# Shaping a minibinder for an acidic surface

How can a binder complement a surface crowded with negative charge while also covering the nonpolar side chains scattered across it? This site on a DUF3775 domain-containing protein from Hyphomicrobiales poses that problem for a 68-residue, three-helix minibinder. Every structure and outcome here is computed, so the rankings reflect predictions rather than measured affinities.

Target sequence: MTTTPNLSISPEKVAFVVTKAHQYEMEAAEPELLADLADDDSAPGTGGRGANTDRSELVSFIRGLNVDEQIDLVALTWLGRGDGSLENWDELRAQAAQAHNNRTATYLIETPMLGDYLEEALSEFGLSLEDFEGNI

Starting binder: SKPTKEQIRKGLYMFYKMVKAEYAKLWRKKNGDKFISQKEARKLVLAYIKATPKNNKEYKRYLRLLRQ

Co-folded model of the target and the binder:
């Protein structure tokens, strides 16, 4: 009868953040990963073209979330990085609520592994990005 | 059949992502919850790849595939 904990943020919103974070990181990292291939001075940064839109959409989305949704994202981020478990979700969320301030959105946006941690957390809740591919 | 350039780039990113996860554990072990920006973290991961022989070998393998 017991199921996974309830989230204030919908899983669809979490999946959107994961997708945009992965898209942004791939586009942002590619120029540096491909730098040693660059032998054409006239085409700087061929990787990562069009990337700033993904970051802007991610920033706008996270800053537009209400306080409870931002708290859930922080707790999910901590869960995905191994700092808690579903058995202790209420404690993990309470800690995220205690840490919440006007810089929480900035913290999330600048978390280097944001998409990876949230994707792992979705998996722990029994969900995958494939469940939400139709929401693009 | 032969992978496309796009498939090779995606493979390189997936490799980068795997090493990034490994490095993040090392970072947190030494630094705890200290803040680091995504941009700075990315630079450190790339430096880690290049300084780690097994990772650098794999990284260069991807670059060779892209040069074909």

Each mutant changes the binder and is compared with the current lead, initially the starting design.

## R42E

Problem: R42, on binder helix 2, forms a salt bridge with target E25 and rests against A28, A29 and E32. How does glutamate compare?

Solution: The mutant ranks far worse and cannot be placed reliably. Nearby target glutamates probably repel the new carboxylate.

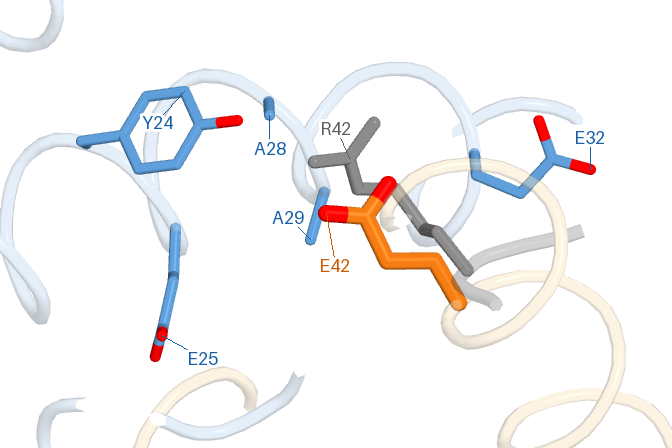
R42E near target E25, A28, A29 and E32, with the old side chain gray, the new one orange and target residues blue. Each close-up shows one of several predicted models, with close polar atoms joined by dashes; a bond that most other predictions lack is treated as absent in the text.

## R42W

Problem: What if tryptophan replaces the same arginine beside target E25 and E32?

Solution: Predicted binding is far worse, with no dependable binding mode. Lost charge pairing and the ring's bulk may both contribute.

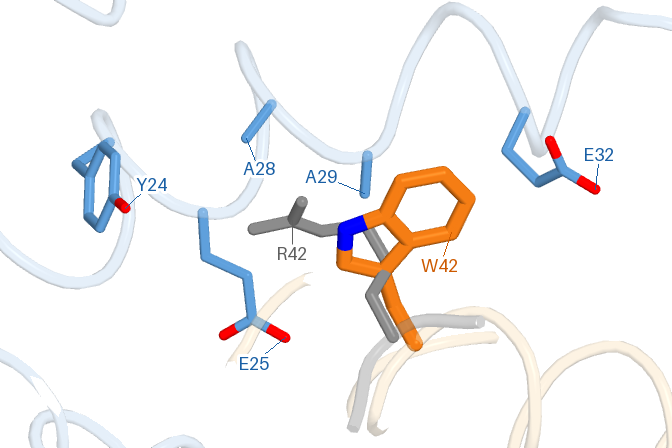
R42W beside target Y24, E25 and E32.

## K17L/K20S

Problem: On helix 1, K17 hydrogen-bonds to target H22 and pairs with D116 and E119. Binder K20 meets target E25, M113 and the P112 backbone. What happens with leucine and serine?

Solution: The pair ranks far worse, and its placement is uncertain. Removing two positive charges may weaken attraction, but their effects cannot be separated.

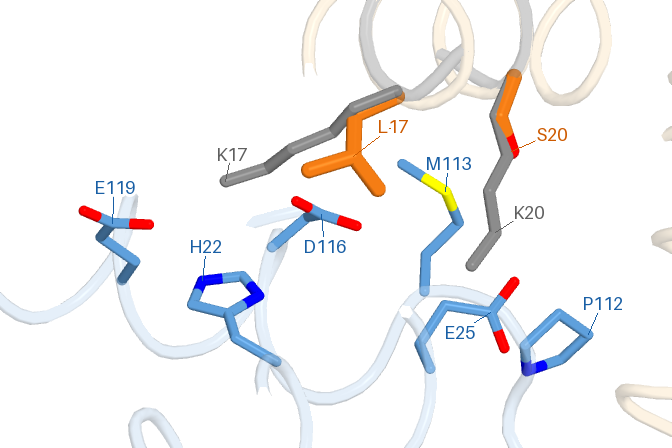
K17L/K20S laid onto the earlier pose, near target E25, M113, D116 and E119.

## K17Y/R28Q

Problem: K17 pairs with target D116 and E119, while R28, further along helix 1, pairs with target D83 and lies against R81. How do tyrosine and glutamine fare?

Solution: They are predicted to bind far worse. No convincing complex emerges, possibly because both positions lose their salt bridges.

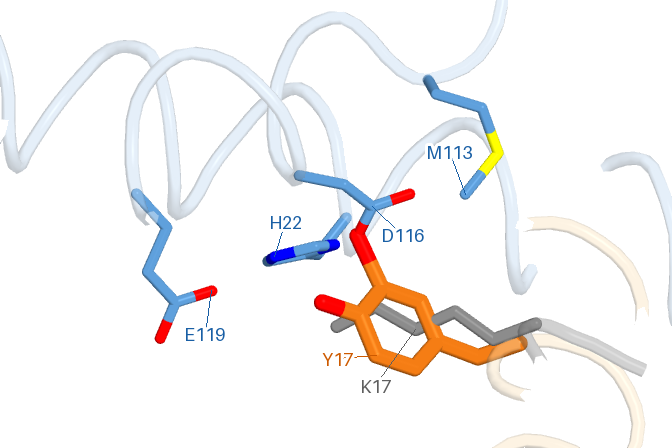
K17Y near target H22, D116 and E119.

## K17E

Problem: What follows from reversing the charge of K17, the partner of target H22, D116 and E119?

Solution: This ranks far worse. E17 sits near target D116, suggesting repulsion. Binder L12 also loses contact with target L33, and binder K20 loses its hydrogen bond to the target P112 backbone.

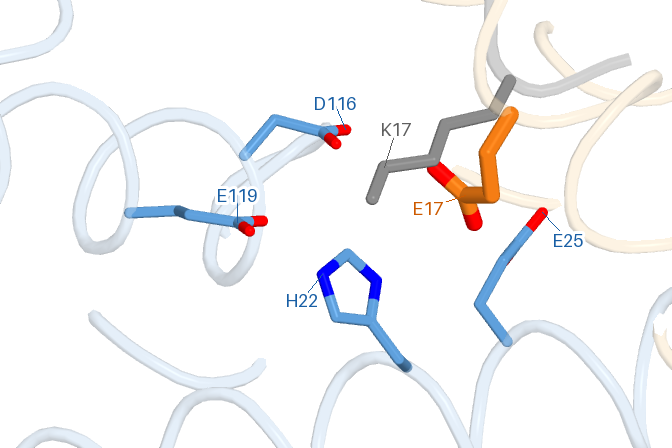
K17E with target H22, E25, D116 and E119.

## L12K

Problem: L12, on helix 1, leans against target L33. How does lysine serve here?

Solution: Far worse binding is predicted, without a reliable pose. A charged group probably suits this nonpolar contact poorly, even on an acidic target.

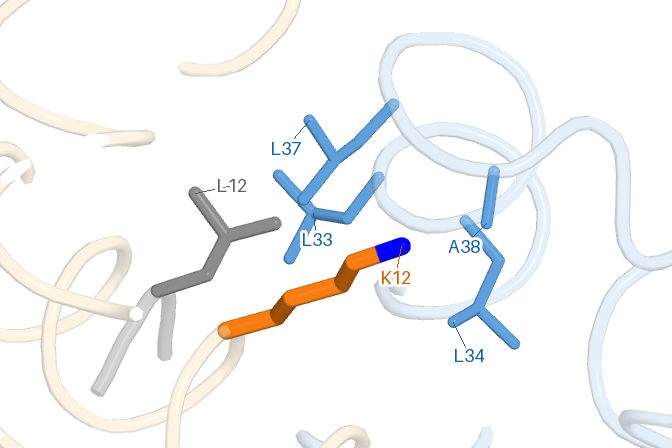
L12K beside target L33, L34 and L37.

## D33N

Problem: Binder loop residue D33 forms a salt bridge with target R81 but also lies near D83. What does asparagine do?

Solution: It ranks better, and D33N becomes the current lead. N33 only grazes those target residues. Binder R28 gains a hydrogen bond to the target R81 backbone, while binder Y16 stops packing against target E25. Relief from repulsion by D83 plausibly outweighs the lost salt bridge.

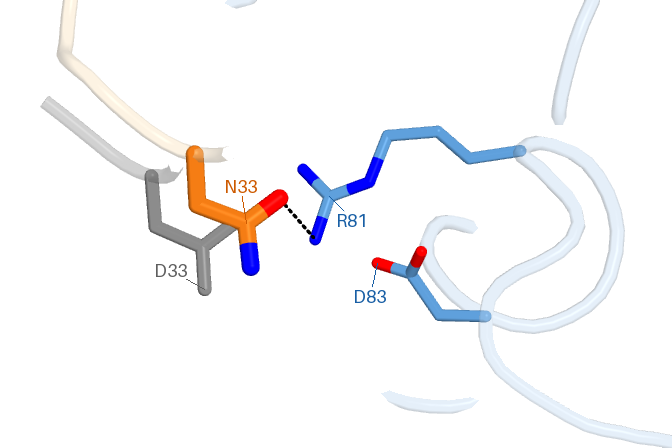
D33N near target R81 and D83.

## K17W

Problem: In the current lead, K17 pairs with target D116. How does tryptophan compare?

Solution: The mutant ranks far worse and has no trustworthy placement. Together with the earlier replacements, this suggests that position 17 needs its positive charge.

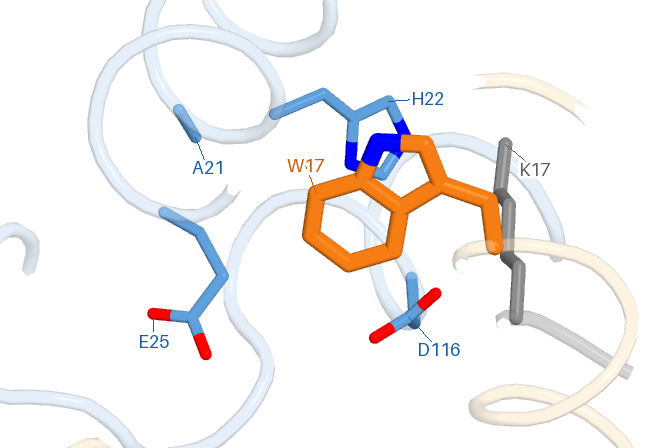
K17W among target H22, E25 and D116.

## A41M

Problem: A41, on helix 2, touches target P112. What is the effect of the longer methionine?

Solution: The ranking is essentially unchanged, so the current lead stays. M41 still touches P112, and binder K17 gains contacts with target H22, D116 and E119, without evident benefit.

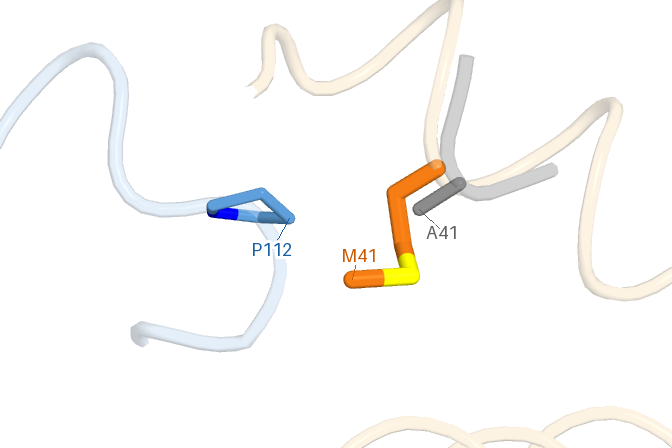
A41M beside target P112.

## A24F

Problem: A24, on helix 1, rests against target M113. What happens with phenylalanine?

Solution: Predicted binding is about the same, and the change is not kept. F24 covers target P112 as well as M113, but binder Q38 loses contact with target Y24, perhaps offsetting the gain.

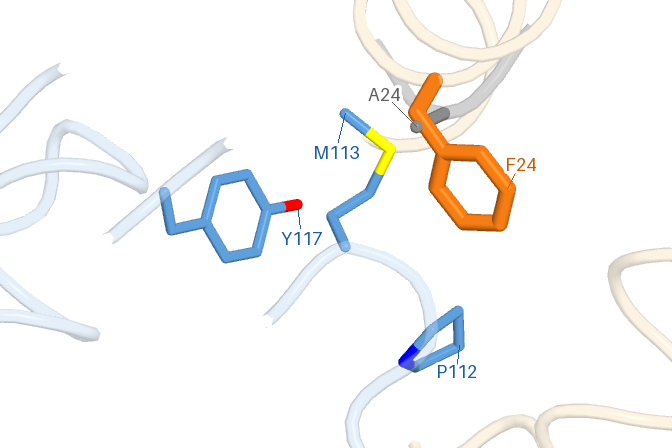
A24F near target P112, M113 and Y117.

## Y16A/R42Y

Problem: Y16, on helix 1, touches target A29 and L33. Binder R42 now pairs with target E32 and contacts A28 and A29. How do alanine and tyrosine fare, respectively?

Solution: Together they rank worse. A16 retains target L33, while Y42 hydrogen-bonds to target E25 and touches A29, E32 and L33. Binder Q38 rearranges its contacts, and binder A41 leaves target P112. Lost charge or altered packing could be responsible; neither change is isolated.

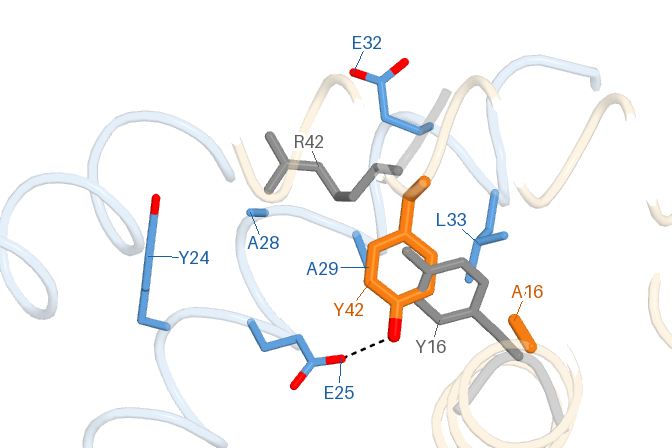
Y16A/R42Y with target E25, A29, E32 and L33.

## Q38K/A41I

Problem: Q38, on helix 2, hydrogen-bonds to the target backbone at I109 and T111 and, like binder A41, touches target P112. What do lysine and isoleucine bring?

Solution: The ranking is far worse, with no credible pose. Lysine probably cannot reproduce the amide's hydrogen bonds, although branched isoleucine may also fit poorly.

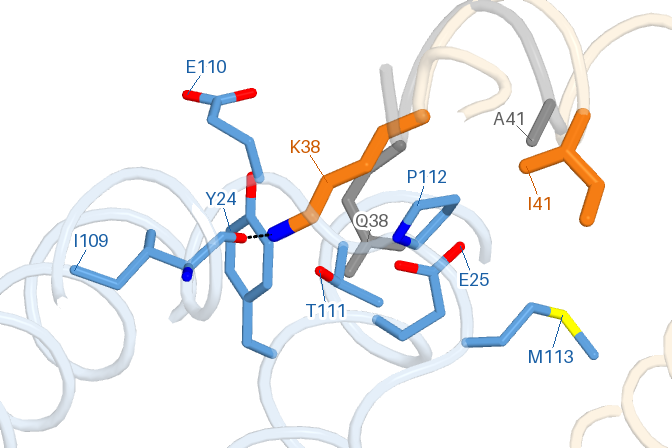
Q38K/A41I beside target Y24 and residues I109 through M113.

## K20L/A41M

Problem: K20 pairs with target E25, hydrogen-bonds to the P112 backbone and touches M113. Binder A41 contacts target P112. What happens with leucine and methionine?

Solution: This mutant is predicted to bind far better and becomes the current lead. L20 lies against target M113, M41 meets target P112, and binder Y13 gains a hydrogen bond to the target M26 backbone. Since A41M alone made little difference, K20L probably drives the gain, though the two may cooperate. Leucine may cover M113 without the cost of stripping water from a charge.

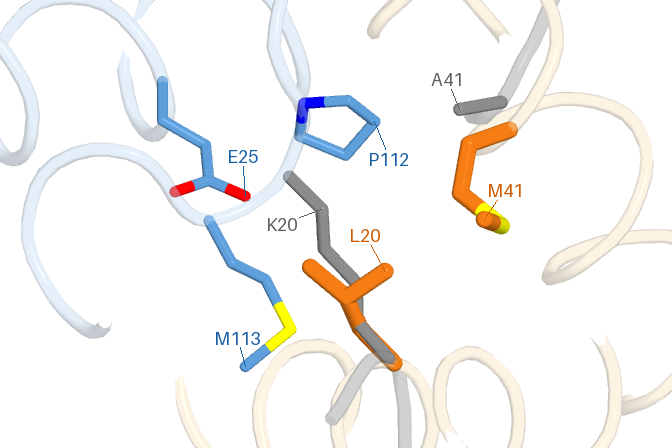
K20L/A41M near target E25, P112 and M113.

## A21F

Problem: A21, on helix 1, only brushes target M113. How does phenylalanine compare?

Solution: It ranks about level and is not carried forward. F21 reaches target M113 and D116, and binder A24 also meets M113, but binder Y13 loses its hydrogen bond to target M26. These effects may cancel.

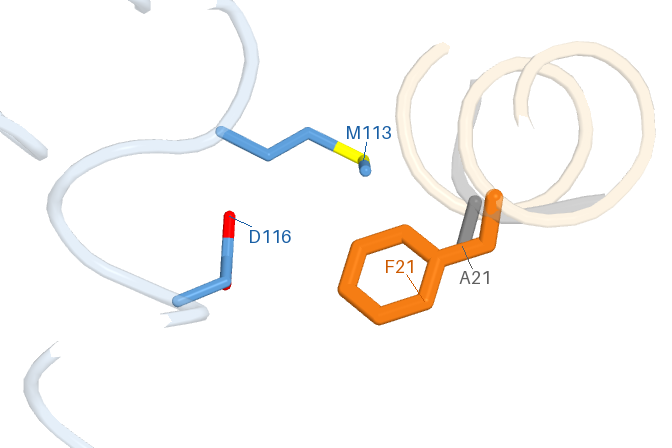
A21F beside target M113 and D116.

## A21P/L46M

Problem: A21 skims target M113, while L46, on binder helix 2, touches target E32. What follows from proline and methionine?

Solution: Predicted binding is far worse. The binder shifts, bringing P21 to target G82 and M46 to target L33, D36 and L37, and its Y13 loses the bond to target M26. Proline may distort helix 1, but methionine's role is unresolved.

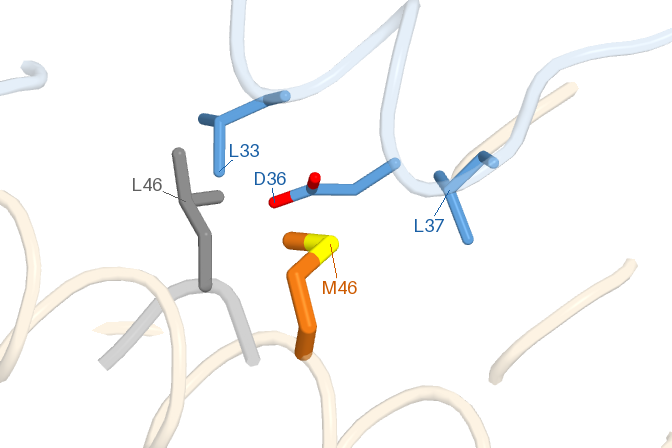
L46M near target L33, D36 and L37, with the old binder laid onto the new pose.

## R28S

Problem: R28 pairs with target D83 while lying against the positively charged target R81. How does serine fare?

Solution: It ranks far worse. S28 scarcely reaches R81 and has no salt bridge to D83, suggesting that arginine's reach and pairing outweigh any repulsion.

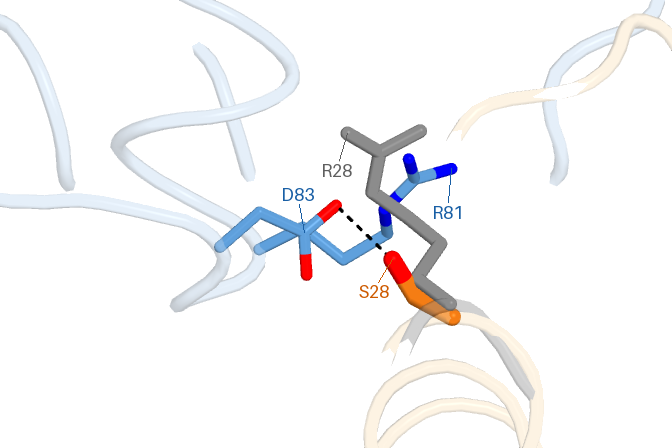
R28S near target R81 and D83, with the old binder laid onto the new pose.

## What this target wants from a binder

The best design in the series carries K20L/D33N/A41M and ranks far better than the start.

Final binder: SKPTKEQIRKGLYMFYKMVLAEYAKLWRKKNGNKFISQKEMRKLVLAYIKATPKNNKEYKRYLRLLRQ

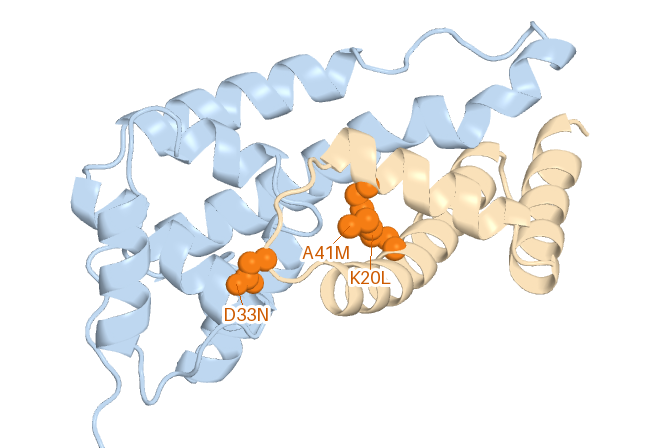
The final complex, with the target pale blue, the binder pale orange and side chains that differ from the start as orange spheres.

The predictions favor long, positive side chains at binder positions 17, 28 and 42. In the final model, K17 pairs with target E25 and D116, R28 with target D83, and R42 with target E32. Binder Q38 supplies hydrogen bonds to the target backbone, while neutral asparagine is preferred to aspartate at position 33.

They also favor nonpolar side chains at nonpolar patches: binder L12 against target L33, and binder L20 against target M113. Methionine is accommodated at position 41, whereas aromatic bulk at 21 or 24 adds no clear benefit.

The rankings argue against acids or tryptophan at binder positions 17 and 42, lysine at 12 and a short side chain at 28. Less certainly, because they were tried only in pairs, they discourage lysine at 38 and proline within helix 1.